The target is a stress-response A/B barrel domain-containing protein from Fusarium.

Target sequence: MANRIHRITMFKMPSKDDQAVLLEQYNKLSANQQKDGKPYILSMVVGAADEDARSQGYHFVSKTEFASMEDMKYYDDECKAHNDLKTAVKTLGVQGVLTIYFKPQAIGGVDNA

Starting antibody Fv, numbered sequentially along each chain: VH: DVQLQESGPSLVKPSQTLSLTCSVTGDSVYGQDWSWIRKFPGNRLEYMGYVHSEVGEIYNPSLKSRISITRDTSKNQYYLDLNSVTTEDTATYYCANRQLDYWGQGTLVTVSA VL: DIVLTQSPATLSVTPGNSVSLSCRASQSVGNNLHWYQQKSHESPRLLIKYASTRESGIPSRFRGRGRGTRFRLSINSVETEDFGMYFCQQSWNSPGTFGGGTKLEIK

Co-folded model of the target and the binder:
């Protein structure tokens, strides 16, 4: 559990309608994701960005967690549910995308033991 | 260091599909987003599109119905297919990363009867 | 599409003199404007990223300025190796677009 891969993707997507479609696609991804018949994405948090000048034009964020680099590579290359999301996104007005991933180097907050 | 090299035919007949391969060394094709750019006679550059690990393929709207960019992580290669070419597709084709700070050498493709 | 208009189309200069190239965007791109050099039979080379940041290995005589819709590339004391094509490219919207280029040639 402690050595999860954390991944953040941010989208420049000014159309609110497109953002709603993208959110629906992430909901479908959450429901349908599987590797060898089992769910493998350990956490997924997705939402539209609140307005803030510091956001620099990013409107939408997805945060996922994987058990390993192998699972993240599967997500990128082989996951049917993720591929269905990619197909749907082809019709949306994506003006920019930024993805980073990391292993936690510090963990905190009142909910962590 | 990252190195990119294009390969494929130098001559393609009108109405055929132009197919090119980019071989990547010094980085995994998984580790970045990869693109195709072309330069027409007369020195005009066109960003054709790229493949992204989260959102899939992002294409130049002028090419959307004709272009496909795919990748094969096992061979560390990515590909361009451009369908239904005409003489106006004659250009030097470059592979590059999405940010355009690594470029291949370029390959001239002539579309001629 | 964001259209980038470069001027002049051709710029003739004697080595040792300084030049300035312009790139104008049809809408704001913030600082997401980059400059490339392409010499004959070579691939484009990134010179300046994010309007003003020189890429590693690029001589200090290359300087970029601008934000929004108006950008300039300056070359102080042009050297013979600097002749070739110069392109601006925006990365605000995907996929990016290129300007039409400026040819820098010997006078």

Every structure and outcome here comes from computation, and none has been measured.

What does S to Q at position 53 of VH do? Predicted binding is reduced. This CDR-H2 serine rests against the target's D76. The glutamine variant cannot be placed reliably on the target, so a lack of room for the longer side chain is only a possible explanation.

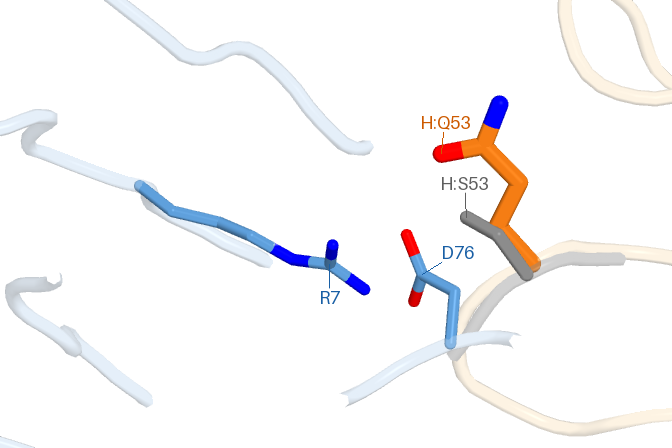
S to Q at VH position 53, with the old side chain in gray, the new one in orange and target R7 and D76 in blue. Here and below, any dashes link polar atoms that lie close in one sampled model; a bond that most other predictions lack is treated as absent in the text.

How about I to T at position 58 of VH, in the same loop? The variant is predicted to bind more weakly. Isoleucine makes a hydrophobic contact with target V94. Threonine is also branched, but shorter and more polar, and probably a poorer partner for valine, though its own contacts are uncertain.

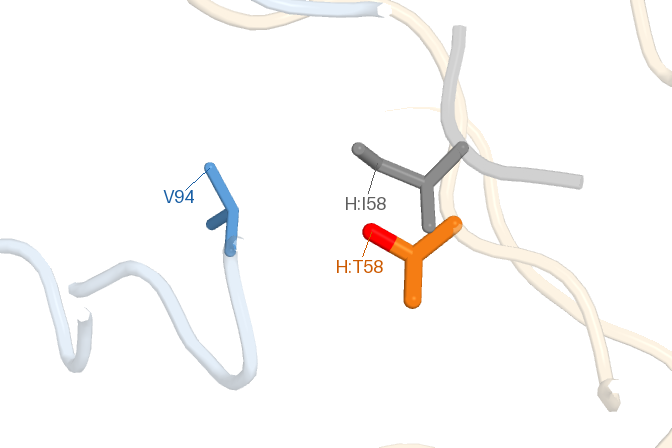
I to T at VH position 58, beside target V94.

What follows from H to F at position 52 of VH? Predicted binding is reduced. The histidine, also in CDR-H2, lies against target V97. Phenylalanine offers a larger ring without the polar nitrogens, but the modelled complex is too uncertain to show which difference matters.

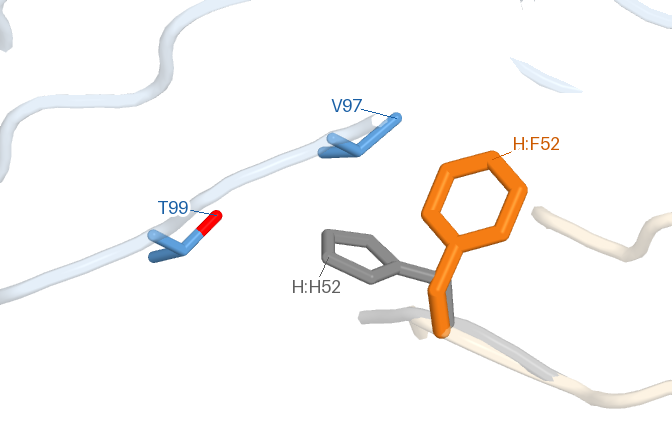
H to F at VH position 52, overlaid on the earlier design's pose with target V97 and T99.

What if VH takes both H to W at position 52 and V to D at position 55? Weaker binding is predicted. VH H52 touches target V97, while VH V55 nestles among target F11, V89 and V97. No dependable pose emerges for the variant. A bulky ring could crowd the site, and a charge would suit that greasy patch poorly, but the two effects cannot be separated.

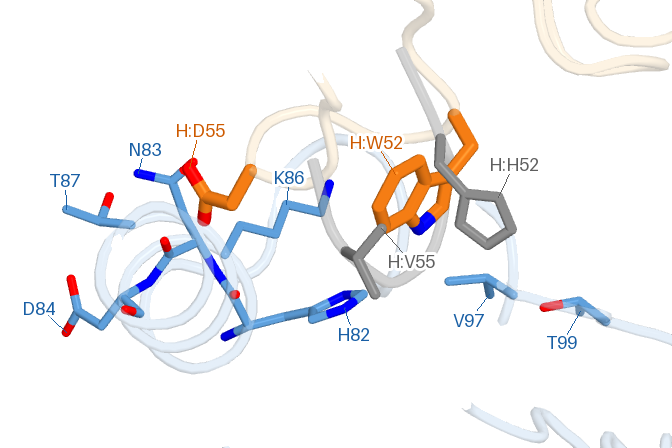
H to W at VH position 52 and V to D at 55, overlaid on the earlier pose with target residues including H82, K86 and V97.

How does VH fare with S to K at position 53 and E to T at position 54? The pair reduces predicted binding. Next to the serine's contact with target D76, VH E54 forms a salt bridge with target R7 and hydrogen bonds with target Y26 and Y75. Threonine lacks the charge and reach to reproduce that network. Still, the variant's placement is unclear, and the lysine may share the blame.

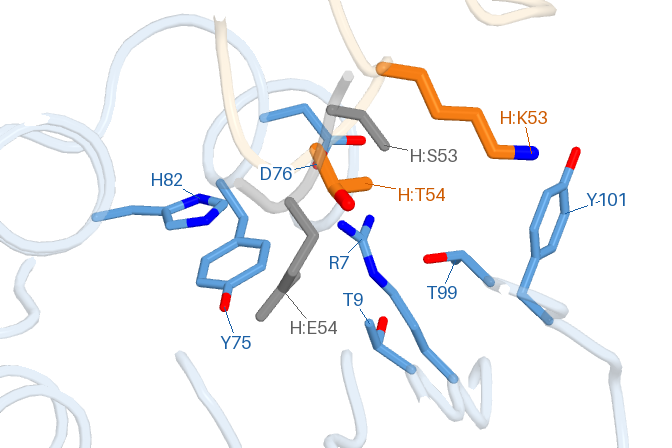
S to K at VH position 53 and E to T at 54, overlaid on the earlier pose with target residues including R7, Y75 and D76.

Over in VL, what comes of S to D at position 94? Predicted binding is improved, and this variant becomes the working design. The CDR-L3 serine has a backbone-to-backbone hydrogen bond with target Q95. Aspartate keeps it and also packs against Q95, while neighbouring VL N93 gains a hydrogen bond to the same residue. A closer fit around that glutamine may explain the gain.

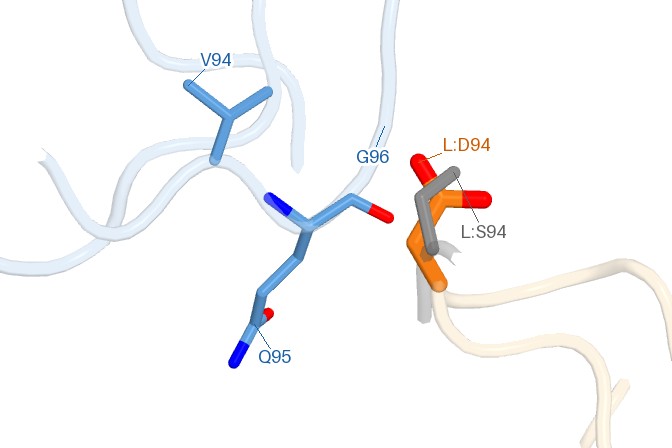
S to D at VL position 94, with target V94, Q95 and G96.

With VL D94 in place, what does H to F at position 52 of VH do? Predicted binding is sharply reduced. In this working design, the histidine both touches target V97 and hydrogen-bonds to target T99. Phenylalanine's side chain cannot make such a bond, a plausible cost, although there is no trustworthy structure of the variant to confirm it.

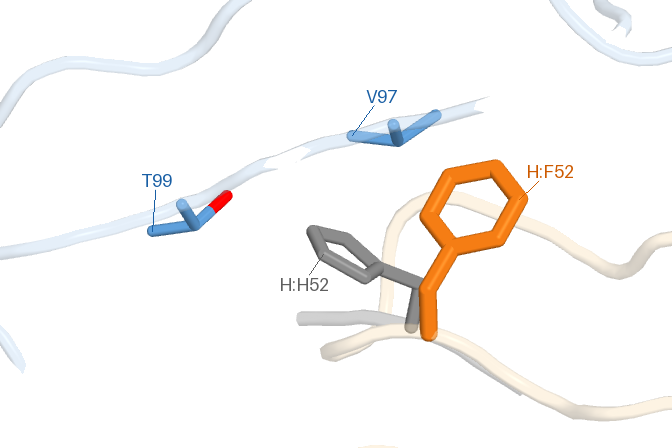
H to F at VH position 52, near target V97 and T99.

What about N to I at position 93 of VL? This variant is predicted to bind more tightly, and the substitution is carried forward. Isoleucine gives up asparagine's hydrogen bond to target Q95 but still packs there, and VL W92 picks up packing against target K12. Nonpolar contact may be worth more here than a hydrogen bond that water could also supply.

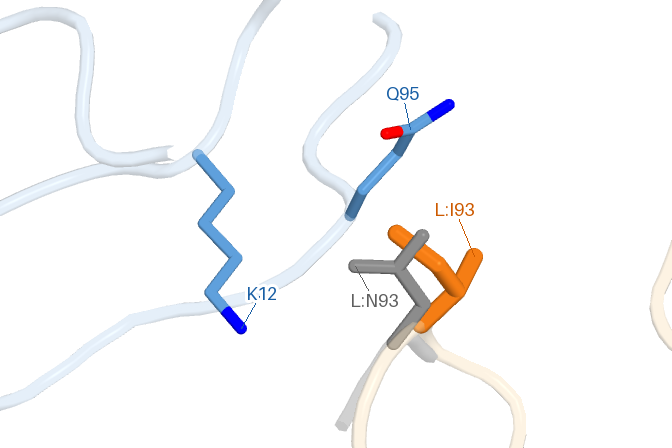
N to I at VL position 93, with target K12 and Q95.

What happens when VH receives G to L at position 31 and Y to F at position 50? Together they improve predicted binding, and both join the working design. In CDR-H1, glycine has no lasting target contact, and leucine only grazes target Y101. In CDR-H2, phenylalanine lacks tyrosine's hydroxyl but keeps its contact with target V97. Meanwhile, VL D94 gains packing against target G96 and a hydrogen bond to the backbone of target V97. The interface may settle differently, but neither substitution can be credited alone.

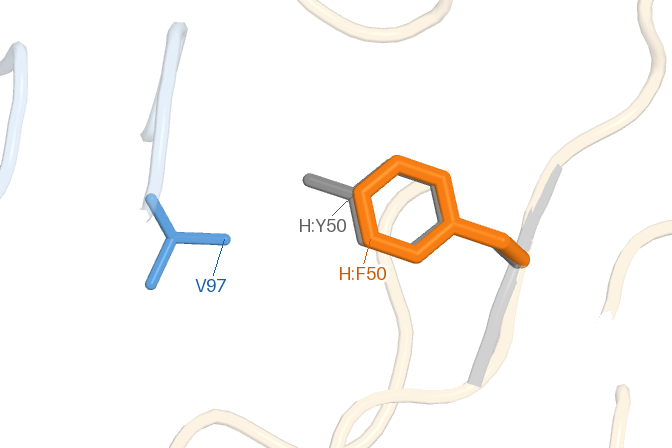
Y to F at VH position 50, beside target V97.

How does G to W at position 56 of VH turn out? Much weaker binding is predicted. The CDR-H2 glycine just brushes target K86, whereas tryptophan presses against target K86 and K90. However, VH E54 shifts its contacts and stops packing against target Y75, and VH I58 loses target V94. The large ring seems to win its contacts by displacing the rest of the loop.

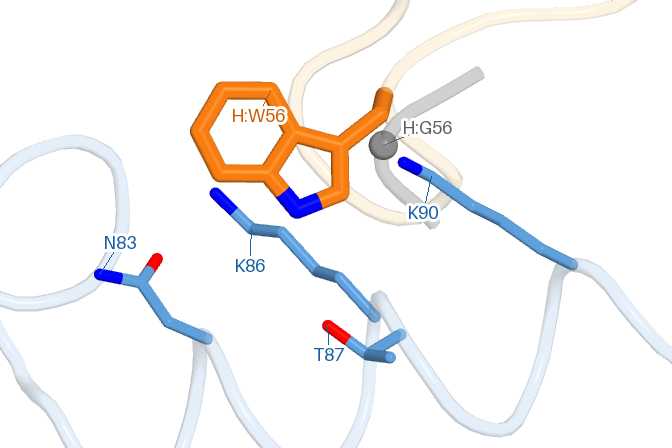
G to W at VH position 56, with target N83, K86, T87 and K90.

In CDR-H3, what is the effect of R to V at position 98 of VH? Predicted binding is reduced. Arginine hydrogen-bonds to the backbone of target V97, while the short, nonpolar valine makes no consistent contact. VL D94 also loses its bond to that backbone, and VH V55 loses target V89, suggesting that arginine helps seat the surrounding interface.

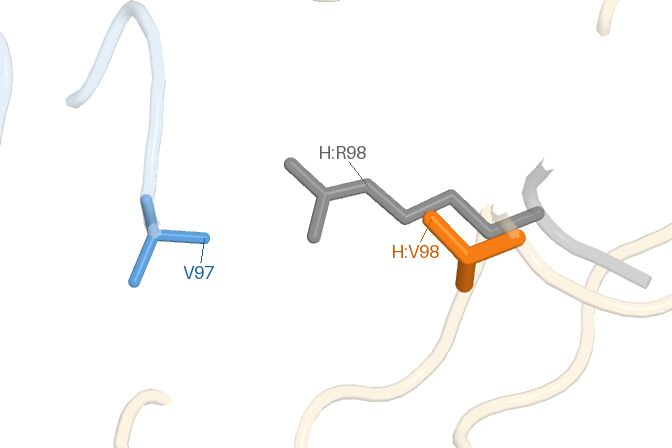
R to V at VH position 98, near target V97.

And I to Y at position 58 of VH? The variant is predicted to bind far more weakly. Isoleucine's contact with target V94 disappears, tyrosine finds no stable partner, and VH F50 comes away from target V97. Taken with the threonine result, this suggests a preference for a medium-sized aliphatic side chain.

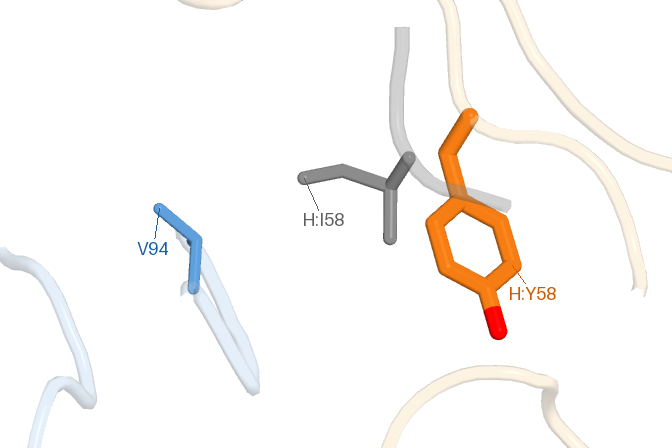
I to Y at VH position 58, beside target V94.

What does D to N at position 94 of VL bring? Predicted binding is essentially unchanged, so the working design keeps aspartate. Asparagine preserves the backbone hydrogen bond and packing with target Q95, but drops the contacts with target G96 and V97. Those extras and the negative charge appear dispensable. What both residues add over serine is packing against Q95.

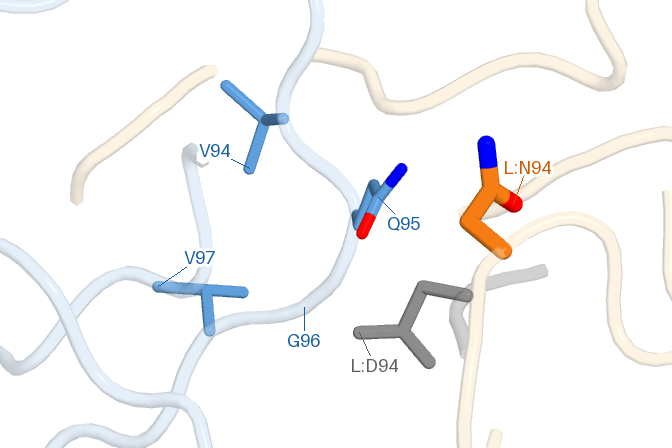
D to N at VL position 94, with target V94, Q95, G96 and V97.

Staying in CDR-L3, how does W to Y at position 92 of VL compare? It leaves predicted binding about the same, and tryptophan stays. Tyrosine retains the backbone hydrogen bond to target K12 but loses the packing against target K12 and Q56. That packing apparently contributes little.

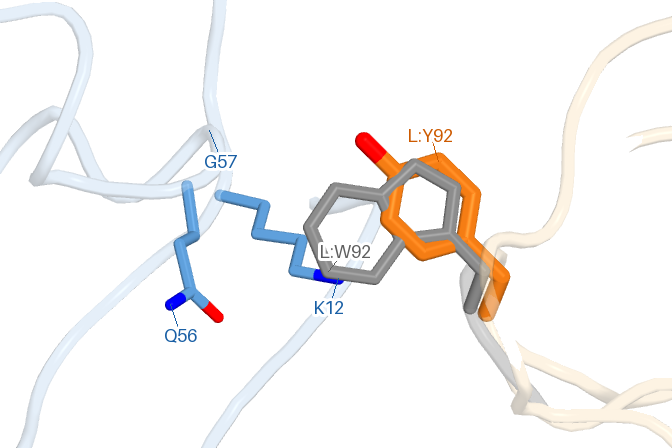
W to Y at VL position 92, with target K12, Q56 and G57.

What results from V to E at position 55 of VH? Predicted binding is greatly reduced. Of valine's target partners F11, V89 and V97, glutamate keeps only V97. New contacts elsewhere, including a hydrogen bond from VH H52 to target T99, do not compensate. The likely problem is a charge in a hydrophobic patch, which also fits the earlier variant carrying aspartate here.

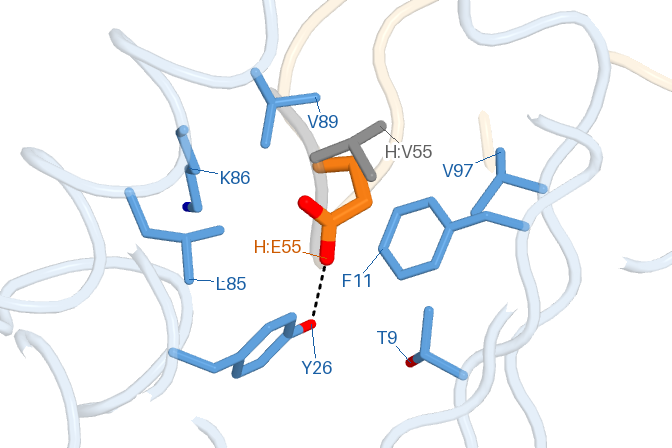
V to E at VH position 55, among target residues including F11, V89 and V97.

What if VH combines V to L at position 29 with E to D at position 57? Binding is predicted to be much weaker. Neither residue at 29, in CDR-H1, steadily touches the target. At 57, in CDR-H2, aspartate keeps glutamate's salt bridge with target K90 but no longer packs against it. That modest change does not readily explain so large a drop, and either substitution could be responsible.

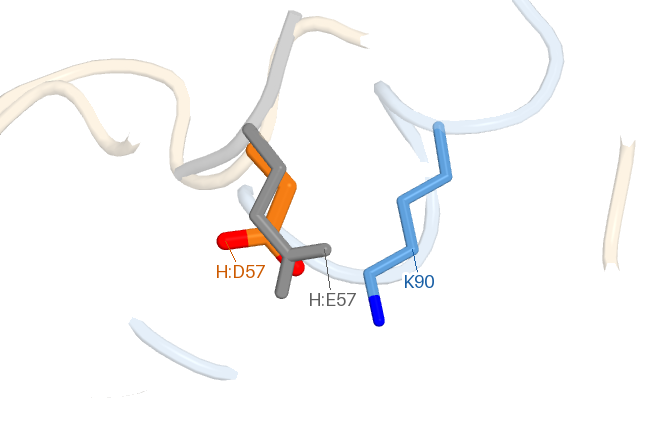
E to D at VH position 57, beside target K90.

The best design overall carries G to L at position 31 and Y to F at position 50 in VH, plus N to I at position 93 and S to D at position 94 in VL. Its interface is modelled with confidence, and it is predicted to bind far more tightly than the starting design.

Final sequence: VH: DVQLQESGPSLVKPSQTLSLTCSVTGDSVYLQDWSWIRKFPGNRLEYMGFVHSEVGEIYNPSLKSRISITRDTSKNQYYLDLNSVTTEDTATYYCANRQLDYWGQGTLVTVSA VL: DIVLTQSPATLSVTPGNSVSLSCRASQSVGNNLHWYQQKSHESPRLLIKYASTRESGIPSRFRGRGRGTRFRLSINSVETEDFGMYFCQQSWIDPGTFGGGTKLEIK

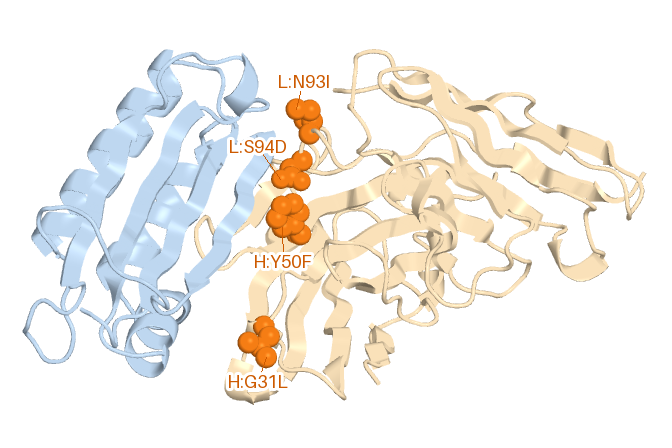
The whole final complex, with the target in pale blue, the binder in pale orange and side chains that differ from the start as orange spheres.

For this target, the predictions favor an interface centred on CDR-H2. In VH, E54 supplies an acidic group for target R7, Y26 and Y75, while V55 offers a compact hydrophobic side chain to target F11, V89 and V97. VH I58 provides an aliphatic match for target V94, and the polar ring of VH H52 joins VH F50 against target V97. Around this core, VH R98 reaches the backbone of target V97, VH E57 pairs with target K90, VH Y30 bonds to target D76, and the framework's VH R71 pairs with target D77.

In VL, the predictions favor packing around target Q95, with isoleucine at 93 and either aspartate or asparagine at 94. Position 92 accepts tryptophan or tyrosine. In VH, they argue against a negative charge at 55, larger side chains at 53 or 56, phenylalanine at 52, threonine or tyrosine at 58, and a short nonpolar residue at 98.